Designing a minibinder for a Bacillus LXG domain-containing protein

How does a small protein grip a surface that mixes oily side chains with acidic and polar ones? Burying nonpolar surface releases water and is generally favorable, but a buried polar group needs a new partner for the water it loses. This mostly helical site on an LXG domain-containing protein from Bacillus poses both problems at once.

The target sequence, which may be one domain of the protein: MGKQPLTEEQFSFVQQYVDLLTTIEEGFVYVINSFEDYSKTESDQMLSDIFAALYQVANVNETLQSIFADDIQEVIDRFETVAEQASQLNGFFNDQRMKEQVIKESLYPAFHAWAQEMEQVLAPYVRI

The starting binder, with 64 residues and three helices: MSKSKEAISIFKKYAGEFQELIKMVDDLKDEDVDEDEIIEAQLLVLPALQKRIRRFLRRSRRRR

Structure prediction before any mutation:
């Protein structure tokens, strides 16, 4: 199990965090598919919701450091890579060509890889 | 240098309709409240974000 058993509240918190990462992944897939399927008209709203979720992920990462200490610190720190890819969109959110390129080639791949690592290091502490 | 903080701030800048929920959590962290209170606030916010994203995904699948 980890170094200390999680409280019931901490367990629920970590489980919701992991569930959110899966949902963000599905959201990114929707956005990427929308680049070639114009019937998907909610892409800008989805990307905005993904960014809101990722900001809260960054906030939760700080709380996770207090729960798990050094066990997950390296993976948490690598979230900066995801944020750095997203920062390429600063000032370009209305530039569809730039947005498609950054999301498809940089941001989503970085998020996907990072989220996989987080789910792996958190697996011992959550159901399944 | 604040490279990490600047990068993360991009998420907040484009968070759209959730700006007020984000502010609520940020204000609690700035007020040095107990970590349990921060966790409780996040337990309200995380499901709301998840539900919003999933609602859009379901609408995408209901295409006729």
């Amino acid at each position: 199990m980890g170094k200390q058993p999680l409280t019931e509240e901490q367990f629920s918190f970590v489980q919701q965090y992991v569930d959110l990462l899966t949902t963000i992944e599905e959201g990114f897939v929707y956005v990427i598919n929308s680049f070639e399927d114009y019937s998907k008209t909610e892409s800008d709203q989805m990307l905005s919701d993904i960014f809101a979720a990722l900001y809260q992920v960054a906030n939760v990462n700080e709380t996770l450091q207090s729960i798990f200490a050094d066990d997950i610190q390296e993976v948490i720190d690598r979230f900066e890579t995801v944020a750095e890819q997203a920062s390429q969109l600063n000032g370009f959110f209305n530039d569809q060509r730039m947005k498609e390129q950054v999301i498809k080639e940089s941001l989503y791949p970085a998020f996907h890889a990072w989220a996989q690592e987080m789910e792996q290091v958190l697996a011992p502490y959550v159901r399944i | 240098m604040s490279k990490s903080k600047e990068a993360i701030s991009i998420f907040k800048k484009y968070a759209g309709e959730f700006q007020e929920l984000i502010k609520m959590v940020d204000d609690l962290k700035d007020e040095d409240v107990d970590e349990d209170e921060i966790i409780e606030a996040q337990l309200l916010v995380l499901p709301a974000l998840q539900k919003r994203i999933r609602r859009f995904l379901r609408r995408s699948r209901r295409r006729r």

All structures and effects on binding described here are computer predictions, not laboratory measurements. Each variant is built on the running best, initially the starting binder, and compared with it.

1. Is the variant with isoleucine 22 to valine, isoleucine 38 to arginine and glutamine 50 to histidine better, worse or the same as the running best? Worse, by prediction. Val22 keeps target Tyr55 but loses Ala52, Arg38 settles against target Thr63, and His50 still hydrogen-bonds to target Thr23 but packs against it less. Backbone hydrogen bonds from binder Ala15 and Gly16 to target Ser48 also disappear. These losses may add up, though no single replacement can be blamed. None is kept.

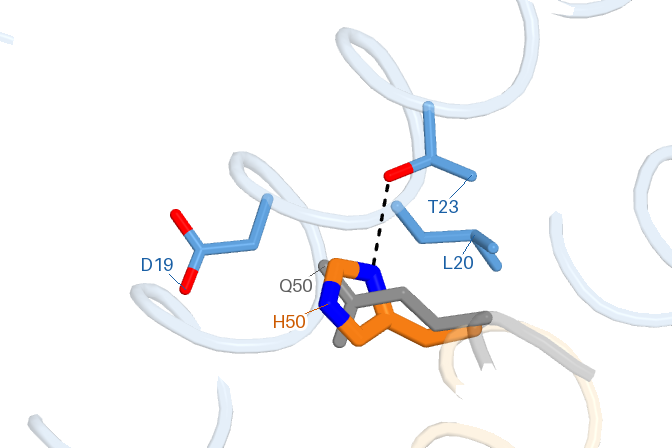
Glutamine 50 to histidine, with the old side chain gray, the new one orange, and target Asp19, Leu20 and Thr23 blue. Each close-up shows one of several predicted models, with close polar atoms joined by dashes; the discussion ignores those that don't recur across predictions.

2. After isoleucine 22 to threonine, isoleucine 39 to lysine and arginine 59 to glycine, how well is the design expected to bind? Probably about as well as before. Thr22 still meets target Tyr55, and Lys39 lies against target Phe13 and Thr63, its hydrocarbon stem perhaps standing in for isoleucine. Gly59 gives up a salt bridge to target Glu42, which seems dispensable in this combination. The running best stays.

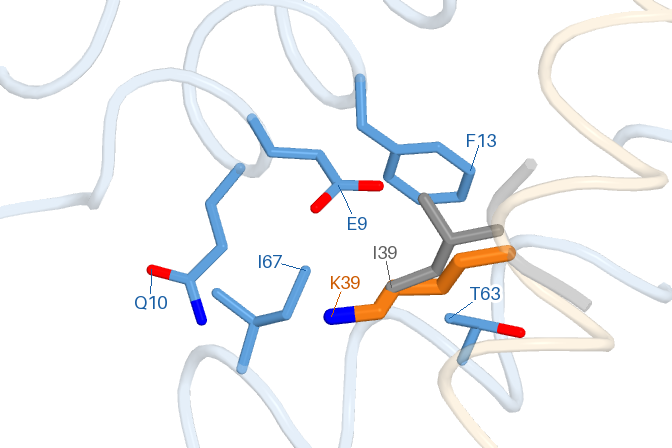
Isoleucine 39 to lysine, near target Glu9, Phe13 and Thr63.

3. Are glutamate 17 to tyrosine, isoleucine 39 to serine and arginine 52 to tyrosine harmful or helpful to the complex? Harmful, in the model. Little Ser39 loses the packing against target Glu9, Phe13 and Thr63, and neutral Tyr52 cannot keep the salt bridge to target Asp49. Tyr17 only grazes the target. Either loss could explain the result, and the variant is dropped.

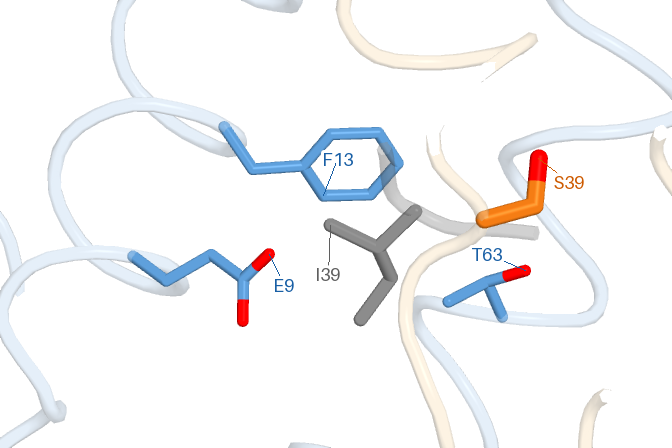
Isoleucine 39 to serine, with target Glu9, Phe13 and Thr63.

4. Does tyrosine 14 to histidine make binding better, worse or the same? The same, as predicted by the model. The smaller ring still rests on target Phe51 and Phe93, and the backbone hydrogen bond to target Ser48 survives, while the bond to target Gly91 goes. Ring packing may matter more here than the hydroxyl does. The binder keeps Tyr14.

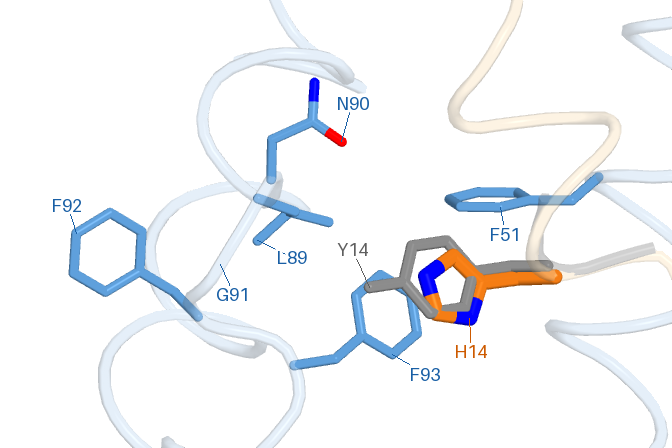
Tyrosine 14 to histidine, beside target Phe51, Gly91 and Phe93.

5. After phenylalanine 56 to isoleucine, how well is the design predicted to bind? Probably better than before. Ile56 retains the contacts with target Glu42, Gln45 and Met46 and adds Tyr30. A compact, branched side chain seems to fit this spot better than a flat ring, even though binder Ser4 and Ala7 lose some packing elsewhere. This variant becomes the running best.

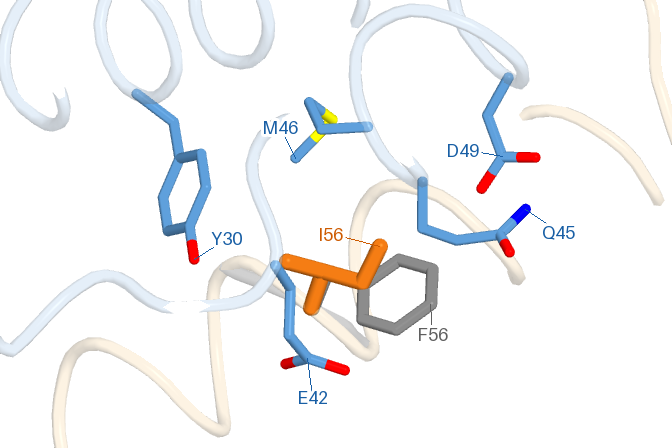
Phenylalanine 56 to isoleucine, among target Tyr30, Glu42, Gln45 and Met46.

6. Do isoleucine 8 to glutamate and phenylalanine 11 to alanine harm or help the complex? They are predicted to harm it greatly. Binder Phe11 fills a hydrophobic pocket lined by target Phe51, Leu54, Tyr55, Phe79, Val82, Ala83 and Ala86, which Ala11 hardly reaches. Charged Glu8 loses isoleucine's hold on target Tyr55, Ala58 and Phe79. Stripping nonpolar surface from the binder's first helix is the likely cause, and both replacements are discarded.

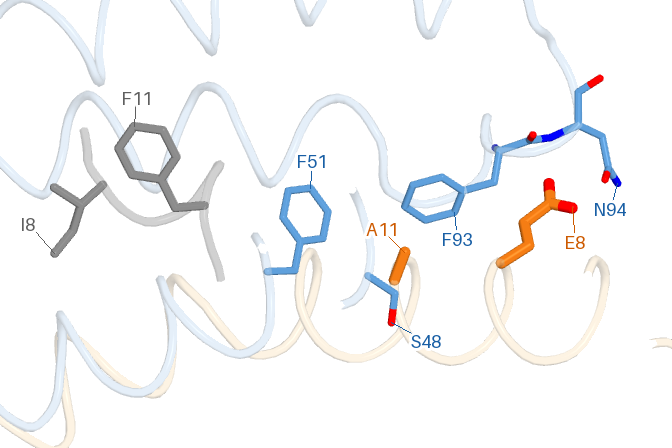
Phenylalanine 11 to alanine and isoleucine 8 to glutamate, with the old binder overlaid on the new pose near target Ser48, Phe51 and Phe93.

7. Is the variant with lysine 13 to leucine and isoleucine 39 to tyrosine better, worse or the same? Far worse, by prediction. Leu13 cannot make lysine's hydrogen bond to target Asn90. Tyr39 keeps target Phe13 and Thr63 but loses Glu9. The bulky ring may fit awkwardly, but these modest contact changes do not account for so large a decline. Neither replacement is kept.

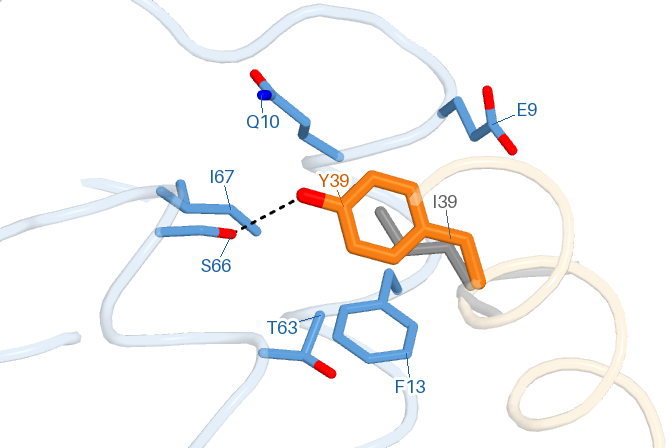
Isoleucine 39 to tyrosine, near target Glu9, Phe13, Thr63 and Ser66.

8. After arginine 58 to tyrosine, how well is the design expected to bind? Probably about as well as before. Neither side chain makes lasting contact with the target from this position on the third helix, which may be why exchanging a charge for a ring matters so little. The running best is unchanged.

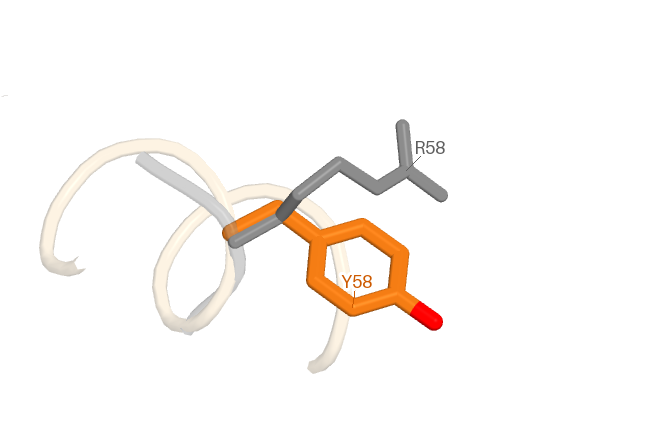
Arginine 58 to tyrosine, with no target residue near enough to draw.

9. Are alanine 7 to leucine, alanine 15 to serine and isoleucine 53 to leucine harmful or helpful? Harmful, according to the model. Leu7 gains packing on target Glu80, Ala83 and Glu84, and Ser15 adds a backbone hydrogen bond to target Ser48. Leu53 trades target Met46 for Ile50. The contacts offer no clear explanation, a reminder that touching more need not mean fitting better. The variant is set aside.

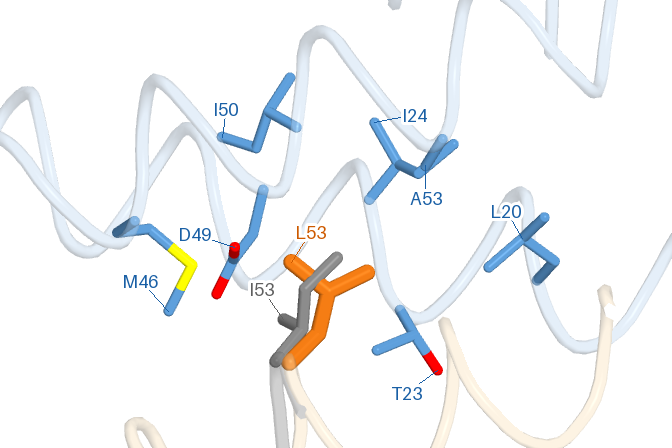
Isoleucine 53 to leucine, among target Thr23, Met46, Asp49 and Ile50.

10. With isoleucine 8 to tyrosine and phenylalanine 11 to alanine, is predicted binding better, worse or the same? Much worse. Tyr8 holds only target Tyr55, and Ala11 meets target Phe51 and Tyr55 while missing the rest of the pocket. A ring at binder position 8 apparently cannot make up for one removed at position 11. The running best stands.

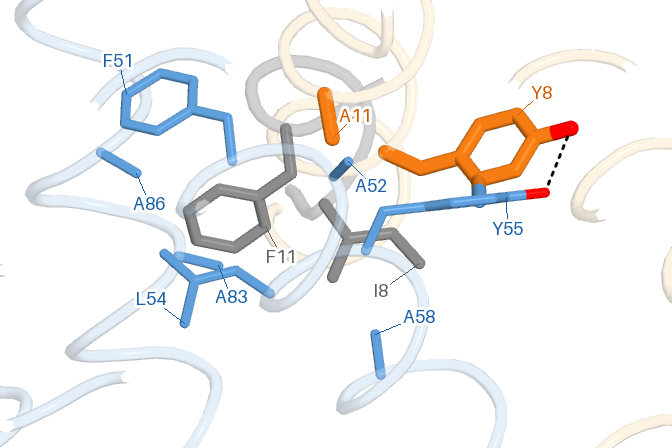
Phenylalanine 11 to alanine and isoleucine 8 to tyrosine, with target Phe51, Leu54, Tyr55 and Ala58.

11. After aspartate 36 to asparagine and arginine 63 to methionine, how well does the design bind in the model? Probably about as well as before. Asn36 removes a negative charge close to target Glu9, and Met63 loses a glancing contact with target Ser39. Both positions seem peripheral, and water may already screen the repulsion between the acids. Neither replacement goes forward.

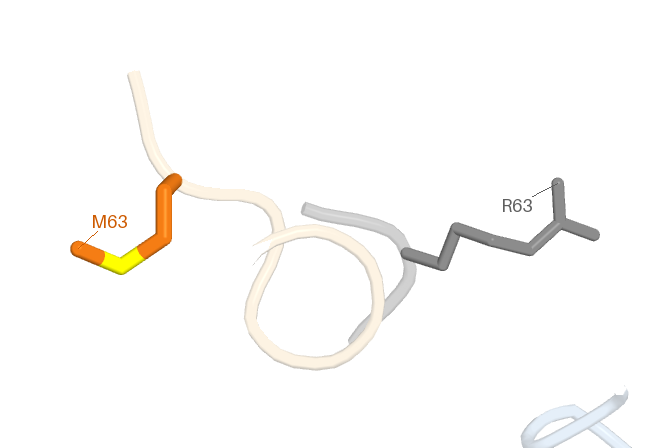
Arginine 63 to methionine, with the old binder overlaid on the new pose and no target residue near enough to draw.

12. Is phenylalanine 11 to tryptophan harmful or helpful? Neither; it is predicted to be roughly neutral. Trp11 covers much of the same pocket, losing target Phe79 and Val82 but hydrogen-bonding to Asn90, which binder Lys13 releases. The pocket appears to accept either large aromatic side chain. The binder keeps Phe11.

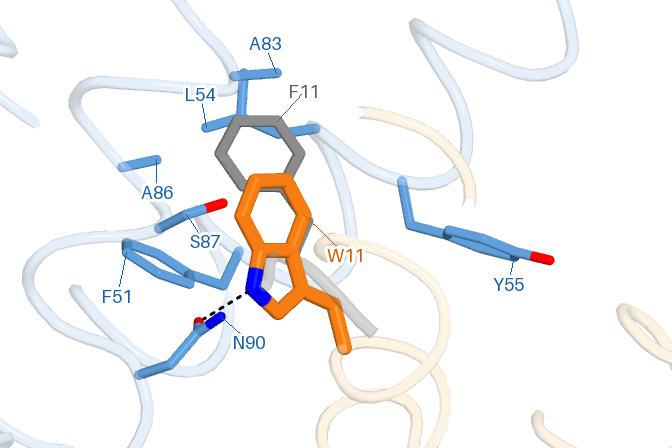
Phenylalanine 11 to tryptophan, among target Phe51, Leu54, Tyr55 and Asn90.

13. Is the variant with phenylalanine 11 to lysine and tyrosine 14 to histidine better, worse or the same? Worse, as computed. Lys11 retains only target Phe51, and His14 slips off target Phe51 and Phe93. Since histidine alone is tolerated in variant 4, suspicion falls on putting a charge at the oily pocket, although the replacements may act together. Both are dropped.

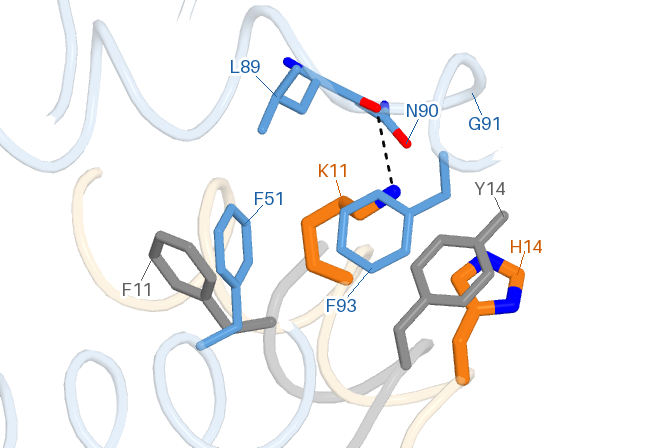
Phenylalanine 11 to lysine and tyrosine 14 to histidine, with the old binder overlaid on the new pose near target Phe51, Asn90 and Phe93.

14. After leucine 46 to methionine and arginine 52 to histidine, how well is the design expected to bind? Probably better than before. Where leucine rests only on target Val60, the binder's longer, flexible Met46 also reaches target Phe13, Gln16, Tyr17 and Leu20. His52 exchanges the salt bridge to target Asp49 for a hydrogen bond and adds packing on target Gln45. Fuller packing by methionine is a plausible cause, but it is not tested alone. Both replacements enter the running best.

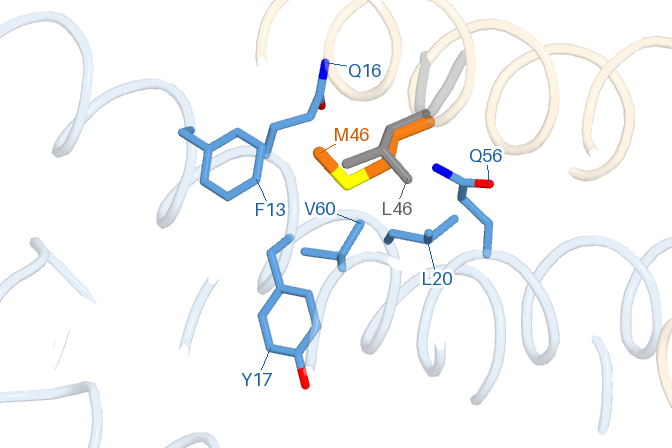
Leucine 46 to methionine, among target Phe13, Gln16, Tyr17, Leu20 and Val60.

15. Do serine 4 to histidine and lysine 29 to methionine harm or help the complex? Neither, by prediction. His4 leaves target Glu80 and hydrogen-bonds to Glu62. Met29 lies against target Asn59 and Glu62 without lysine's hydrogen bonds and salt bridge. Gains and losses may roughly cancel, and the running best stays.

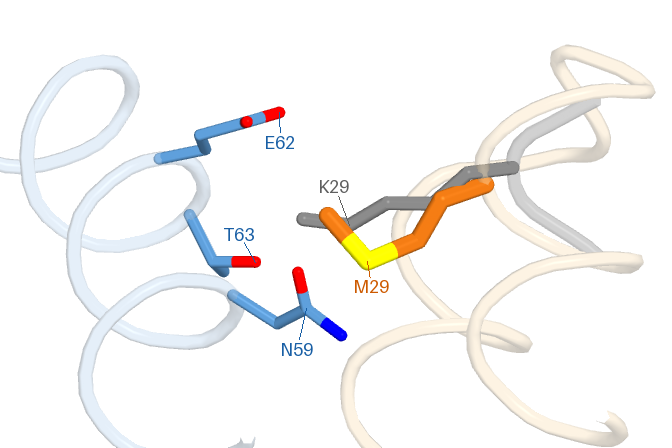
Lysine 29 to methionine, beside target Asn59, Glu62 and Thr63.

16. With phenylalanine 11 to alanine alone, is modelled binding better, worse or the same? Far worse. Of the whole pocket, Ala11 contacts only target Phe51, and nearby contacts along the binder's first helix shift. This isolates the replacement shared by variants 6 and 10: it suffices for a large predicted loss, presumably because a methyl group cannot fill the space of a ring. Binder Phe11 stays.

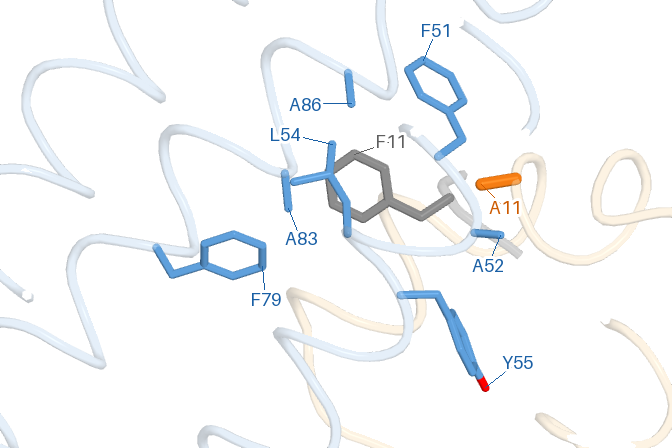
Phenylalanine 11 to alanine, with target Phe51, Leu54, Tyr55, Phe79 and Ala83.

17. After leucine 43 to arginine, proline 47 to asparagine and histidine 52 to arginine, how well is the design predicted to bind? Probably better than before. Arg43 extends from target Phe13 to Ser12 and Gln16, and Asn47 hydrogen-bonds to target Gln16, which proline only rests against. Restored Arg52 regains its salt bridge to target Asp49. Removing proline may also steady the third helix, though the contributions cannot be separated. All three are carried forward.

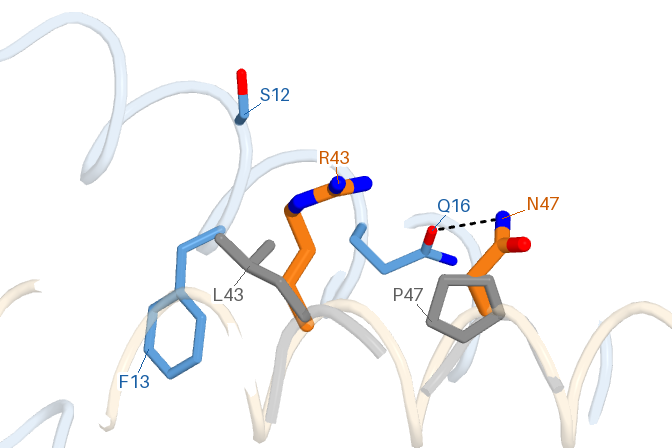
Leucine 43 to arginine and proline 47 to asparagine, beside target Ser12, Phe13 and Gln16.

18. Are serine 4 to histidine, isoleucine 10 to leucine and tyrosine 14 to histidine harmful or helpful? Roughly neutral, in the model. His4 leans on target Glu80, and Leu10 moves from target Ala86, Ser87 and Asn90 to Phe51 and Leu89. His14 loses the hydrogen bond to target Gly91 but stays on Phe51 and Phe93. New packing may offset what is lost, and the variant is not adopted.

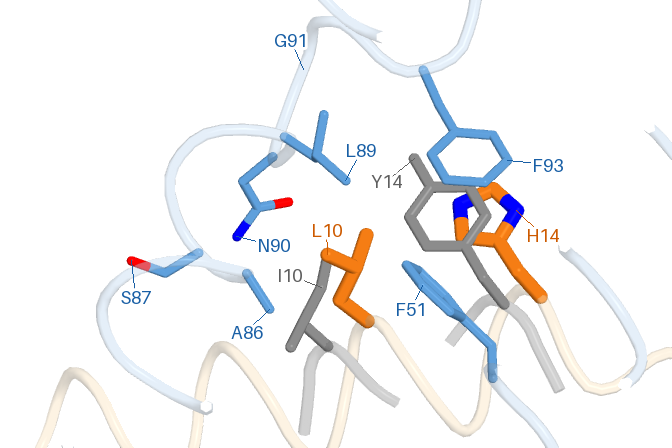
Tyrosine 14 to histidine and isoleucine 10 to leucine, near target Phe51, Leu89, Asn90 and Phe93.

The overall best is variant 17, predicted to bind far better than the start and with a confidently modelled interface. It differs from the starting binder by Arg43, Met46, Asn47 and Ile56.

Its sequence: MSKSKEAISIFKKYAGEFQELIKMVDDLKDEDVDEDEIIEAQRLVMNALQKRIRRILRRSRRRR

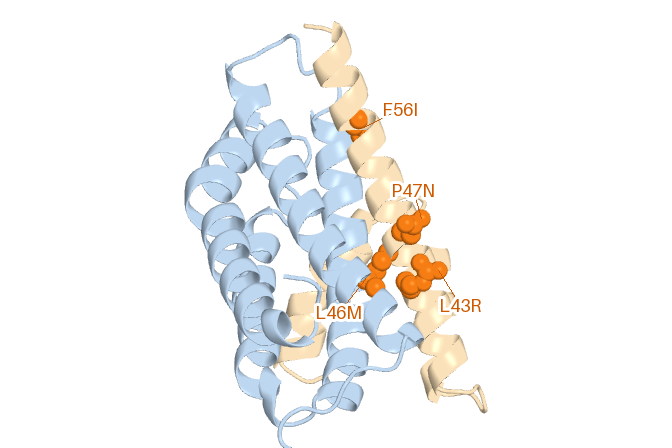
The final complex, with the target pale blue, the binder pale orange and side chains that differ from the start as orange spheres.

What does this target want from a binder? Most clearly, the predictions favor a large aromatic side chain at binder position 11, either phenylalanine or tryptophan, in the pocket around target Phe51, Leu54 and Tyr55. Beside it, binder position 14 accepts tyrosine or histidine against target Phe51 and Phe93.

Along the binder's third helix, they favor isoleucine over phenylalanine at 56, against target Tyr30. With less certainty, since these replacements come in groups, they favor methionine at 46 reaching toward target Tyr17 and Leu20, arginine at 43 and asparagine at 47 around target Gln16, and arginine or histidine at 52 as a polar partner for target Asp49.

Above all, the predictions disfavor alanine at binder position 11. Lysine there, serine or tyrosine at 39, and tyrosine at 52 also merit caution, though each appears only alongside other replacements. The changes tried at peripheral binder positions 36, 58 and 63 offer little predicted gain.